Scientist: The target is a carrier domain-containing protein from Actinomycetes, with this sequence: MSDFTLDELRVFLRACAGVDESVDLDGDIALTPFHSLGYDSLALIEIVSRIQSRYQVELPDDLAQAETPHEMVSSVNSLLRSRAA

The starting minibinder is: SNKEIKQEALDEWLRAMLKMKSLVRRYKKEGSDELFKQIEETNEEILEIFDTYGSRYLKKLYYKLLIEMLKYFMKVYAESQ

A model of the two together, with the target as the first chain:
């Protein structure tokens, strides 16, 4: 079972500066592009930095190229699983 | 530790990039020489961080920001003709 979930990503998304209050982050966002949710490339770098600090792991910066929350969650879990192996 | 040094550099880079975006937004509104000077100073700060830390992707994001600034300056120049 992965250690990183969409709900955990929601925490980081809410913590990011410039959150658009009109966007329902509790809704069905898994396949909605981050850009449509109001997050640009710098916001995604901030999210990667926060995940690195939380899990005390080194993540590649280009993980911030994930288009959707589902892609980011999948990529983080793939990296976490490969390090545990 | 090496992890802490890389994390600190990433956080400094992000802070400088966000400052740059804010300065550019303000410059588009006000157009002041003081804001332009601050943009130049922040640009030097970002380049110094790249001497110690940076990936190809972070450099891409930096160059994308520079290109957006250049496009704005060209637009303003064209409108002043």
């Amino acid at each position: 079972m992965s250690d990183f979930t969409l709900d955990e990503l929601r925490v980081f998304l809410r913590a990011c500066a410039g959150v658009d209050e009109s966007v329902d982050l509790d809704g069905d966002i898994a396949l909605t592009p981050f850009h449509s949710l109001g997050y640009d490339s710098l916001a995604l770098i901030e999210i990667v930095s926060r995940i690195q600090s939380r899990y005390q792991v080194e993540l590649p910066d280009d993980l911030a190229q994930a288009e959707t929350p589902h892609e980011m969650v999948s990529s983080v879990n793939s990296l976490l699983r490969s390090r545990a192996a | 530790s090496n992890k802490e040094i890389k994390q600190e550099a990433l956080d400094e880079w992000l802070r400088a990039m966000l400052k740059m975006k804010s300065l550019v937004r303000r410059y588009k509104k006000e157009g002041s020489d003081e804001l332009f000077k601050q943009i130049e100073e922040t640009n030097e700060e970002i380049l110094e961080i790249f001497d110690t830390y940076g990936s190809r992707y972070l450099k891409k994001l930096y160059y994308k920001l520079l290109i957006e600034m250049l496009k704005y300056f060209m637009k303003v120049y064209a409108e002043s003709q």

Colleague: All structures and binding effects here are computed predictions, not measurements.

Scientist: In the binder's first helix, K3 hydrogen-bonds to the backbone of target Q56, while K21 forms a salt bridge with target D40 and touches L42. What does K3→H + K21→W do?

Colleague: Predicted affinity falls sharply, and the mutant cannot be placed reliably. Losing the salt bridge may matter, but either mutation could be responsible. The starting design remains the template.

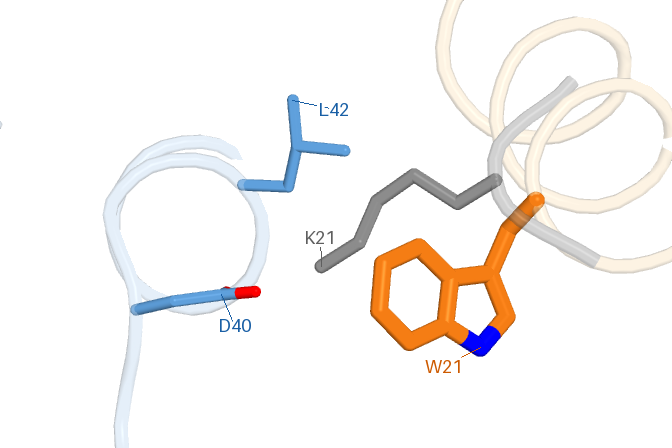
K21→W overlaid on the earlier pose near target D40 and L42, with the old side chain gray, the new one orange and target residues blue. The close-ups each come from a single predicted structure, whose polar contacts are dashed; the text counts only contacts that most of the models share.

Scientist: Binder L10 rests against target S49, and the binder's loop residue S55 hydrogen-bonds to target D61. What about L10→Y + S55→H?

Colleague: The pair is predicted to weaken binding greatly. No dependable pose emerges; one or both larger side chains may crowd the interface.

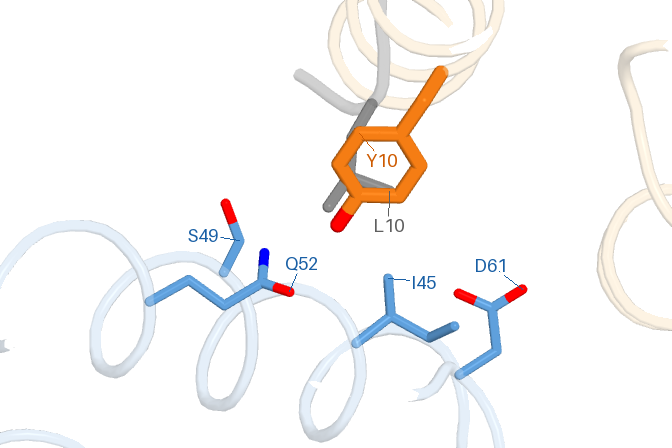
L10→Y with target I45, S49, Q52 and D61.

Scientist: And M20→L + Y77→E, in the first and third helices, where neither residue consistently touches the target?

Colleague: Predicted affinity is essentially unchanged, probably because the replacements make no lasting contact either. They are not kept.

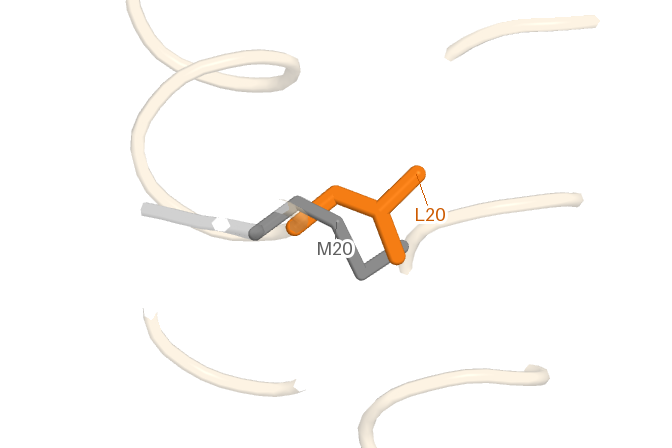
M20→L, with no target residue near enough to show.

Scientist: L58, in the third helix, lies against target I45 and D61. How does L58→K fare?

Colleague: Predicted affinity is lower, and the pose is uncertain. A charged side chain may be poorly suited to covering the target's nonpolar I45.

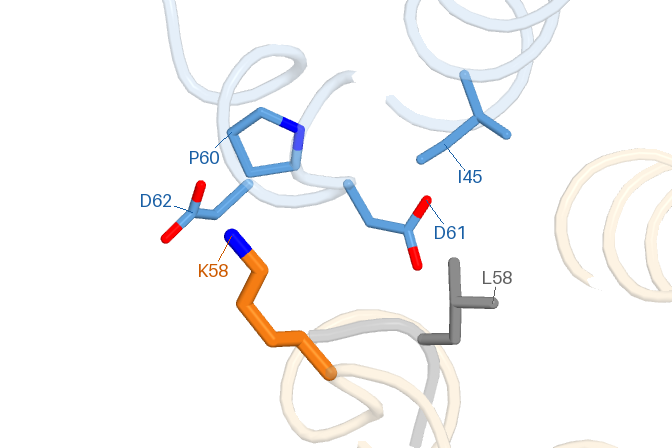
L58→K overlaid on the earlier pose, with target I45, P60, D61 and D62.

Scientist: S55→R + Y57→F changes the serine bonded to target D61 and a third-helix tyrosine touching target I45, D62 and Q65. What happens?

Colleague: It is predicted to weaken binding. Neither replacement holds a contact, and the binder shifts: its W13 and Y62 reach target I45, but contacts with target Q56 and S49 are lost. One or both original residues may help position the binder.

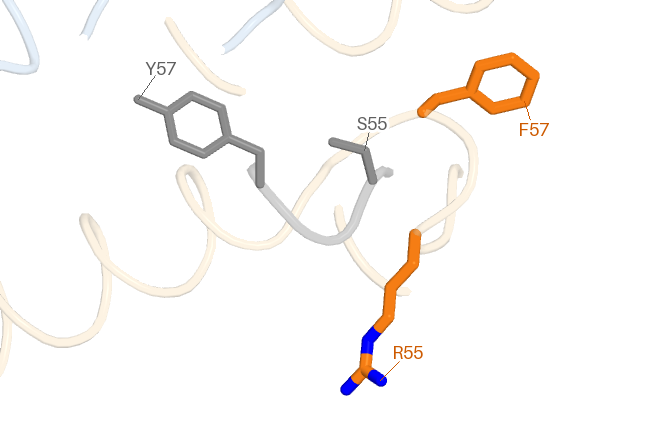
S55→R + Y57→F, with the old binder overlaid on the new pose.

Scientist: What if that tyrosine alone changes, as Y57→E?

Colleague: Predicted affinity falls steeply, leaving no trustworthy pose. Glutamate probably covers target I45 poorly and brings negative charge close to the target's acidic D61 and D62.

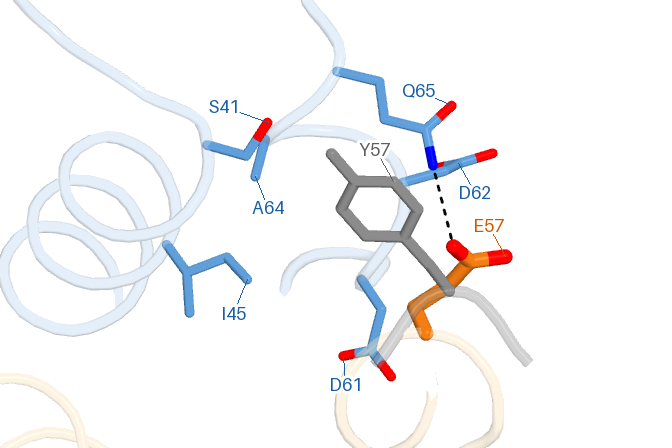
Y57→E among target I45, D61, D62 and Q65.

Scientist: Back at the leucine beside target I45 and D61, what does L58→M give?

Colleague: Much lower predicted affinity, with no reliable placement. Since methionine is also nonpolar, leucine's branched shape may be what matters. Why methionine fares worse than lysine is unclear.

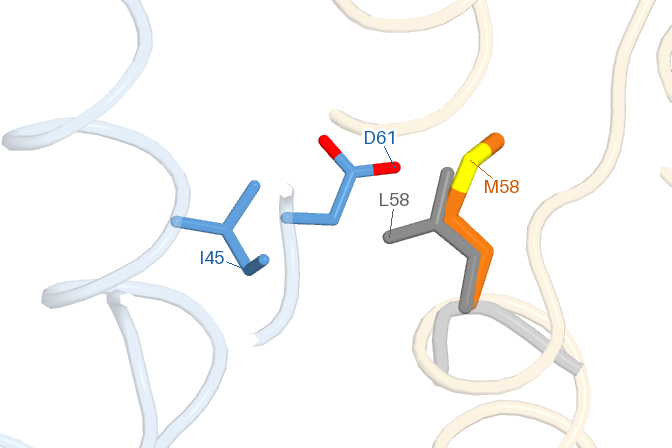
L58→M overlaid on the earlier pose beside target I45 and D61.

Scientist: Y53, in the binder's loop, hydrogen-bonds to target D61. What about Y53→K?

Colleague: It is predicted to weaken binding substantially, and the pose is unresolved. A positive charge near the aspartate apparently cannot replace the aromatic side chain.

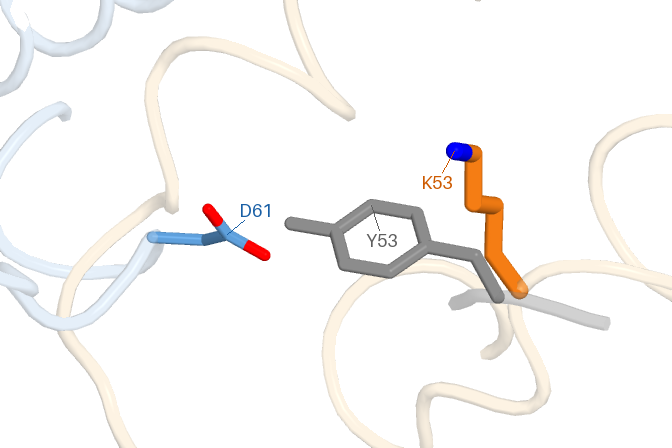
Y53→K overlaid on the earlier pose near target D61.

Scientist: And Y53→R, at the same contact?

Colleague: Predicted affinity is again far lower, without a dependable pose. Both replacements can donate hydrogen bonds, so tyrosine's ring may be the missing feature, perhaps as a support for the loop.

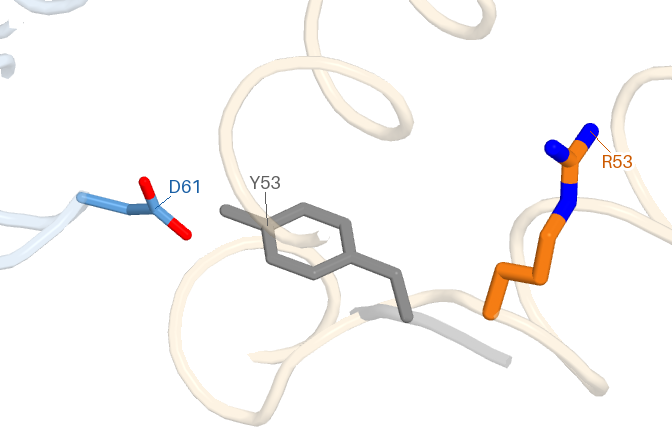
Y53→R overlaid on the earlier pose near target D61.

Scientist: D11, in the first helix, hydrogen-bonds to target S49. How does D11→Q compare?

Colleague: Predicted affinity falls. Glutamine keeps the bond, though binder L14 loses contact with target L42. The longer side chain may disturb neighboring packing.

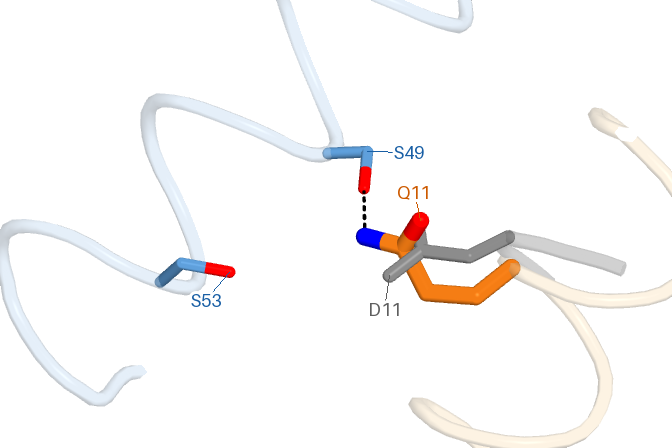
D11→Q with target S49 and S53.

Scientist: Further along that helix, L18 touches target L42. What does L18→Y do?

Colleague: Predicted affinity rises, and this mutant becomes the template. Tyrosine still meets L42, and it also lies against target E46 and hydrogen-bonds to it. A ring tipped with a hydroxyl seems to suit this border between nonpolar and acidic surface. The gain comes despite binder Y53 losing its bond to target D61, and binder Y57 its contact with target D62.

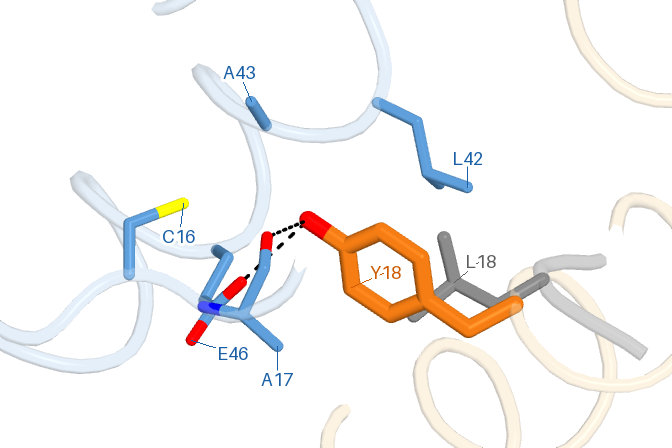
L18→Y with target C16, A17, L42, A43 and E46.

Scientist: L61, in the third helix, sits against target S41 and I45. What about L61→S?

Colleague: It is predicted to weaken binding relative to the new template. Serine seems too small and polar to keep those contacts. Binder K59 and Y62 pick up others, but binder D11 and S55 lose their hydrogen bonds to the target.

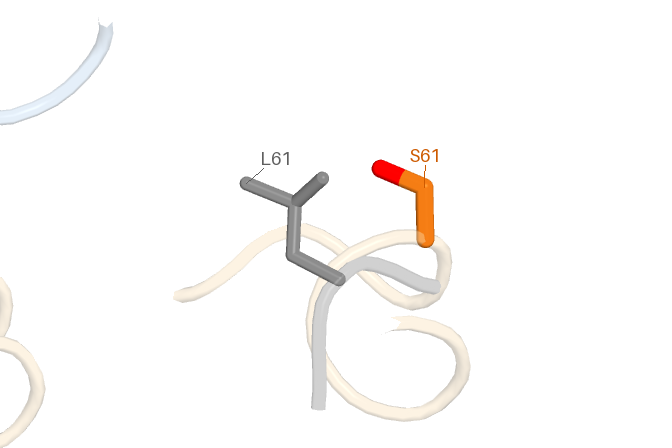
L61→S, with the old binder overlaid on the new pose.

Scientist: M17→R + S55→N replaces a first-helix methionine touching target L42 and the serine bonded to target D61. What follows?

Colleague: A large fall in predicted affinity, with no clear pose. Arginine may be unwelcome against nonpolar L42, though its effect cannot be separated from the loop mutation's.

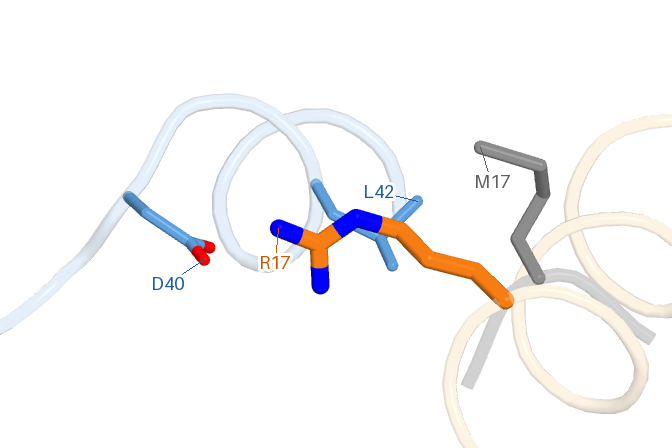
M17→R overlaid on the earlier pose near target D40 and L42.

Scientist: Binder Y18 now contacts target L42 and E46. What happens with Y18→A?

Colleague: Predicted affinity is lower. Alanine only grazes L42 and loses E46. Binder Y53 and Y57 regain their earlier contacts without making up the difference, which suggests that Y18's own interactions matter.

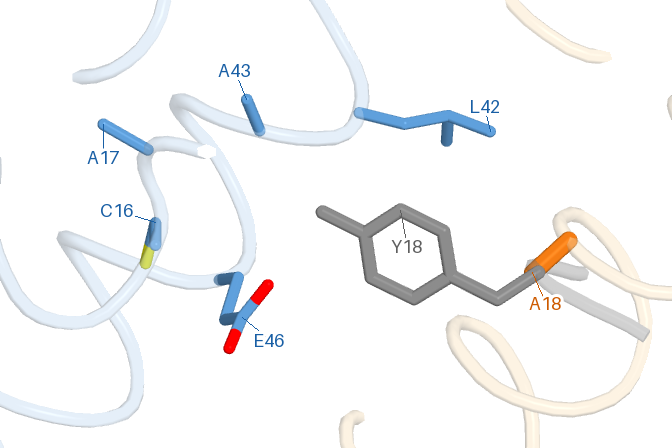
Y18→A with target C16, A17, L42, A43 and E46.

Scientist: How about K21→A + S55→Y, changing the lysine at target D40 and L42 and the serine at target D61?

Colleague: Together they are predicted to weaken binding severely, and the placement is uncertain. Alanine cannot form the salt bridge, and tyrosine may crowd the loop; either could explain it.

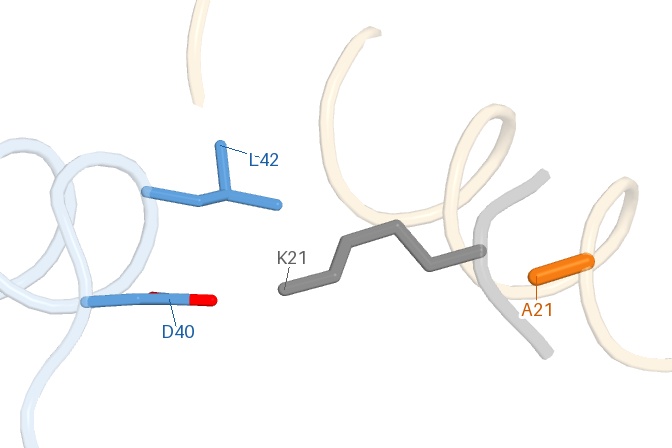
K21→A overlaid on the earlier pose near target D40 and L42.

Scientist: D11→E + S55→E alters the hydrogen-bond partners of target S49 and D61. What is the result?

Colleague: Predicted affinity falls. Neither glutamate keeps a stable contact, and binder Y57 leaves target I45 and Q65, although binder K59 gains a salt bridge to target D61. Shorter side chains may fit better at one or both sites.

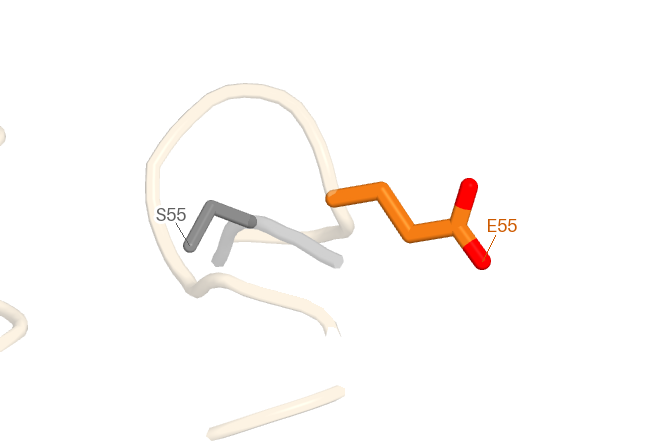
S55→E, with the old binder overlaid on the new pose.

Scientist: Binder V24 and E40, in the first and second helices, make no consistent target contact. What about V24→I + E40→L?

Colleague: Predicted affinity is higher, so both join Y18 in the template. Neither new residue steadily touches the target, so contacts do not explain the gain. One or both might stabilize the binder's fold.

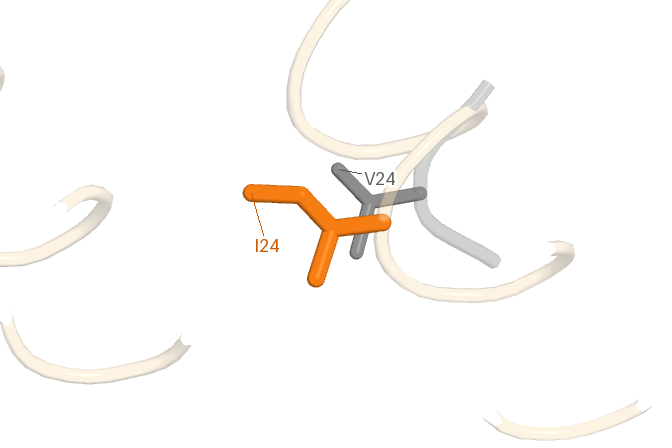
V24→I, with no target residue near enough to show.

Scientist: In this template, S55 bonds to target D61, and Y57 touches target I45, D61 and Q65. What does S55→H + Y57→T do?

Colleague: Predicted affinity falls a long way. Both positions disengage, binder L58 leaves target I45, and hydrogen bonds to target Q52 and S49 are lost. New contacts from binder Y62 apparently cannot offset a disturbance that reaches both interface helices.

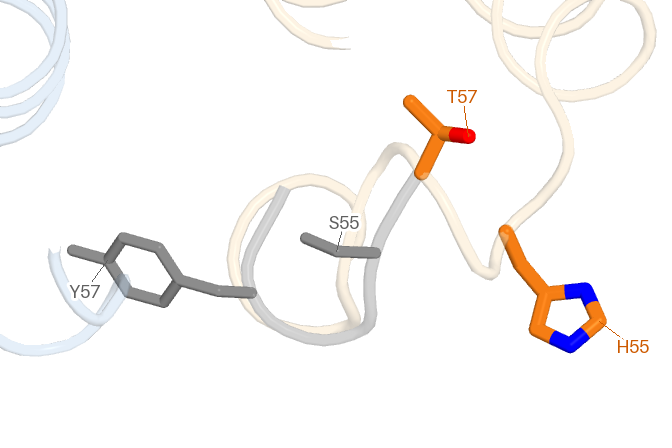
S55→H + Y57→T, with the old binder overlaid on the new pose.

Scientist: And K3→F, at the lysine bonded to the backbone of target Q56?

Colleague: It is predicted to strengthen binding, and it is kept. Phenylalanine lies against target Q52, Q56 and V57. Its broad ring probably contributes more than an exposed hydrogen bond that competes with water.

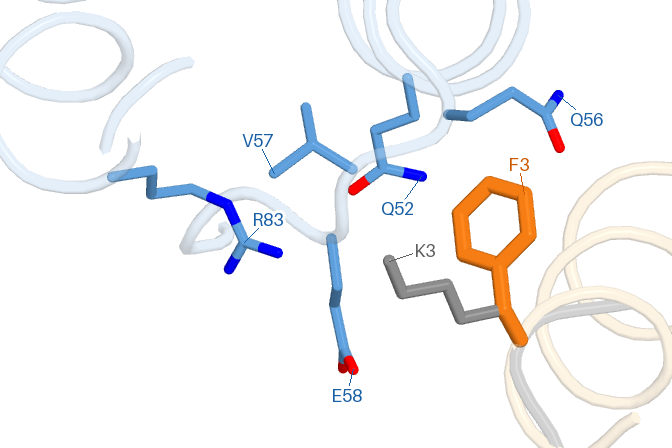
K3→F with target Q52, Q56, V57, E58 and R83.

Scientist: Which design is best overall?

Colleague: The one carrying K3→F + L18→Y + V24→I + E40→L, with a confidently modelled interface and far higher predicted affinity than the start: SNFEIKQEALDEWLRAMYKMKSLIRRYKKEGSDELFKQILETNEEILEIFDTYGSRYLKKLYYKLLIEMLKYFMKVYAESQ

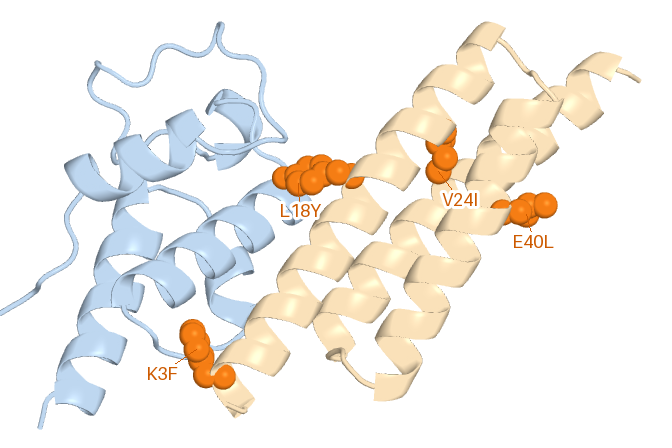
The final complex, with the target pale blue, the binder pale orange and side chains that differ from the start as orange spheres.

Scientist: So what does this target want from a binder?

Colleague: The predictions favor nonpolar cover over target L42 and I45, supplied by binder W13, L14, M17, Y57 and L58, with binder L61 alongside at target S41. They also favor aromatic rings at the edges: tyrosine at binder position 18 to hydrogen-bond with target E46, and phenylalanine at position 3 against target Q52, Q56 and V57.

Polar contacts surround that patch. Binder K6 and K21 pair with target E58 and D40, binder Q7 and D11 bond to target S49, and binder S55 bonds to target D61. Keeping S55 looks prudent, since every mutant replacing it has lower predicted affinity, though each carries another mutation too. Away from the interface, binder I24 and L40 are favored as a pair.

Within the binder, the predictions argue against shrinking Y18 or L61, lengthening D11, or putting glutamate at 57, lysine at 58 or a basic residue at 53. Shape appears to count as much as chemistry, since even methionine does not stand in for L58.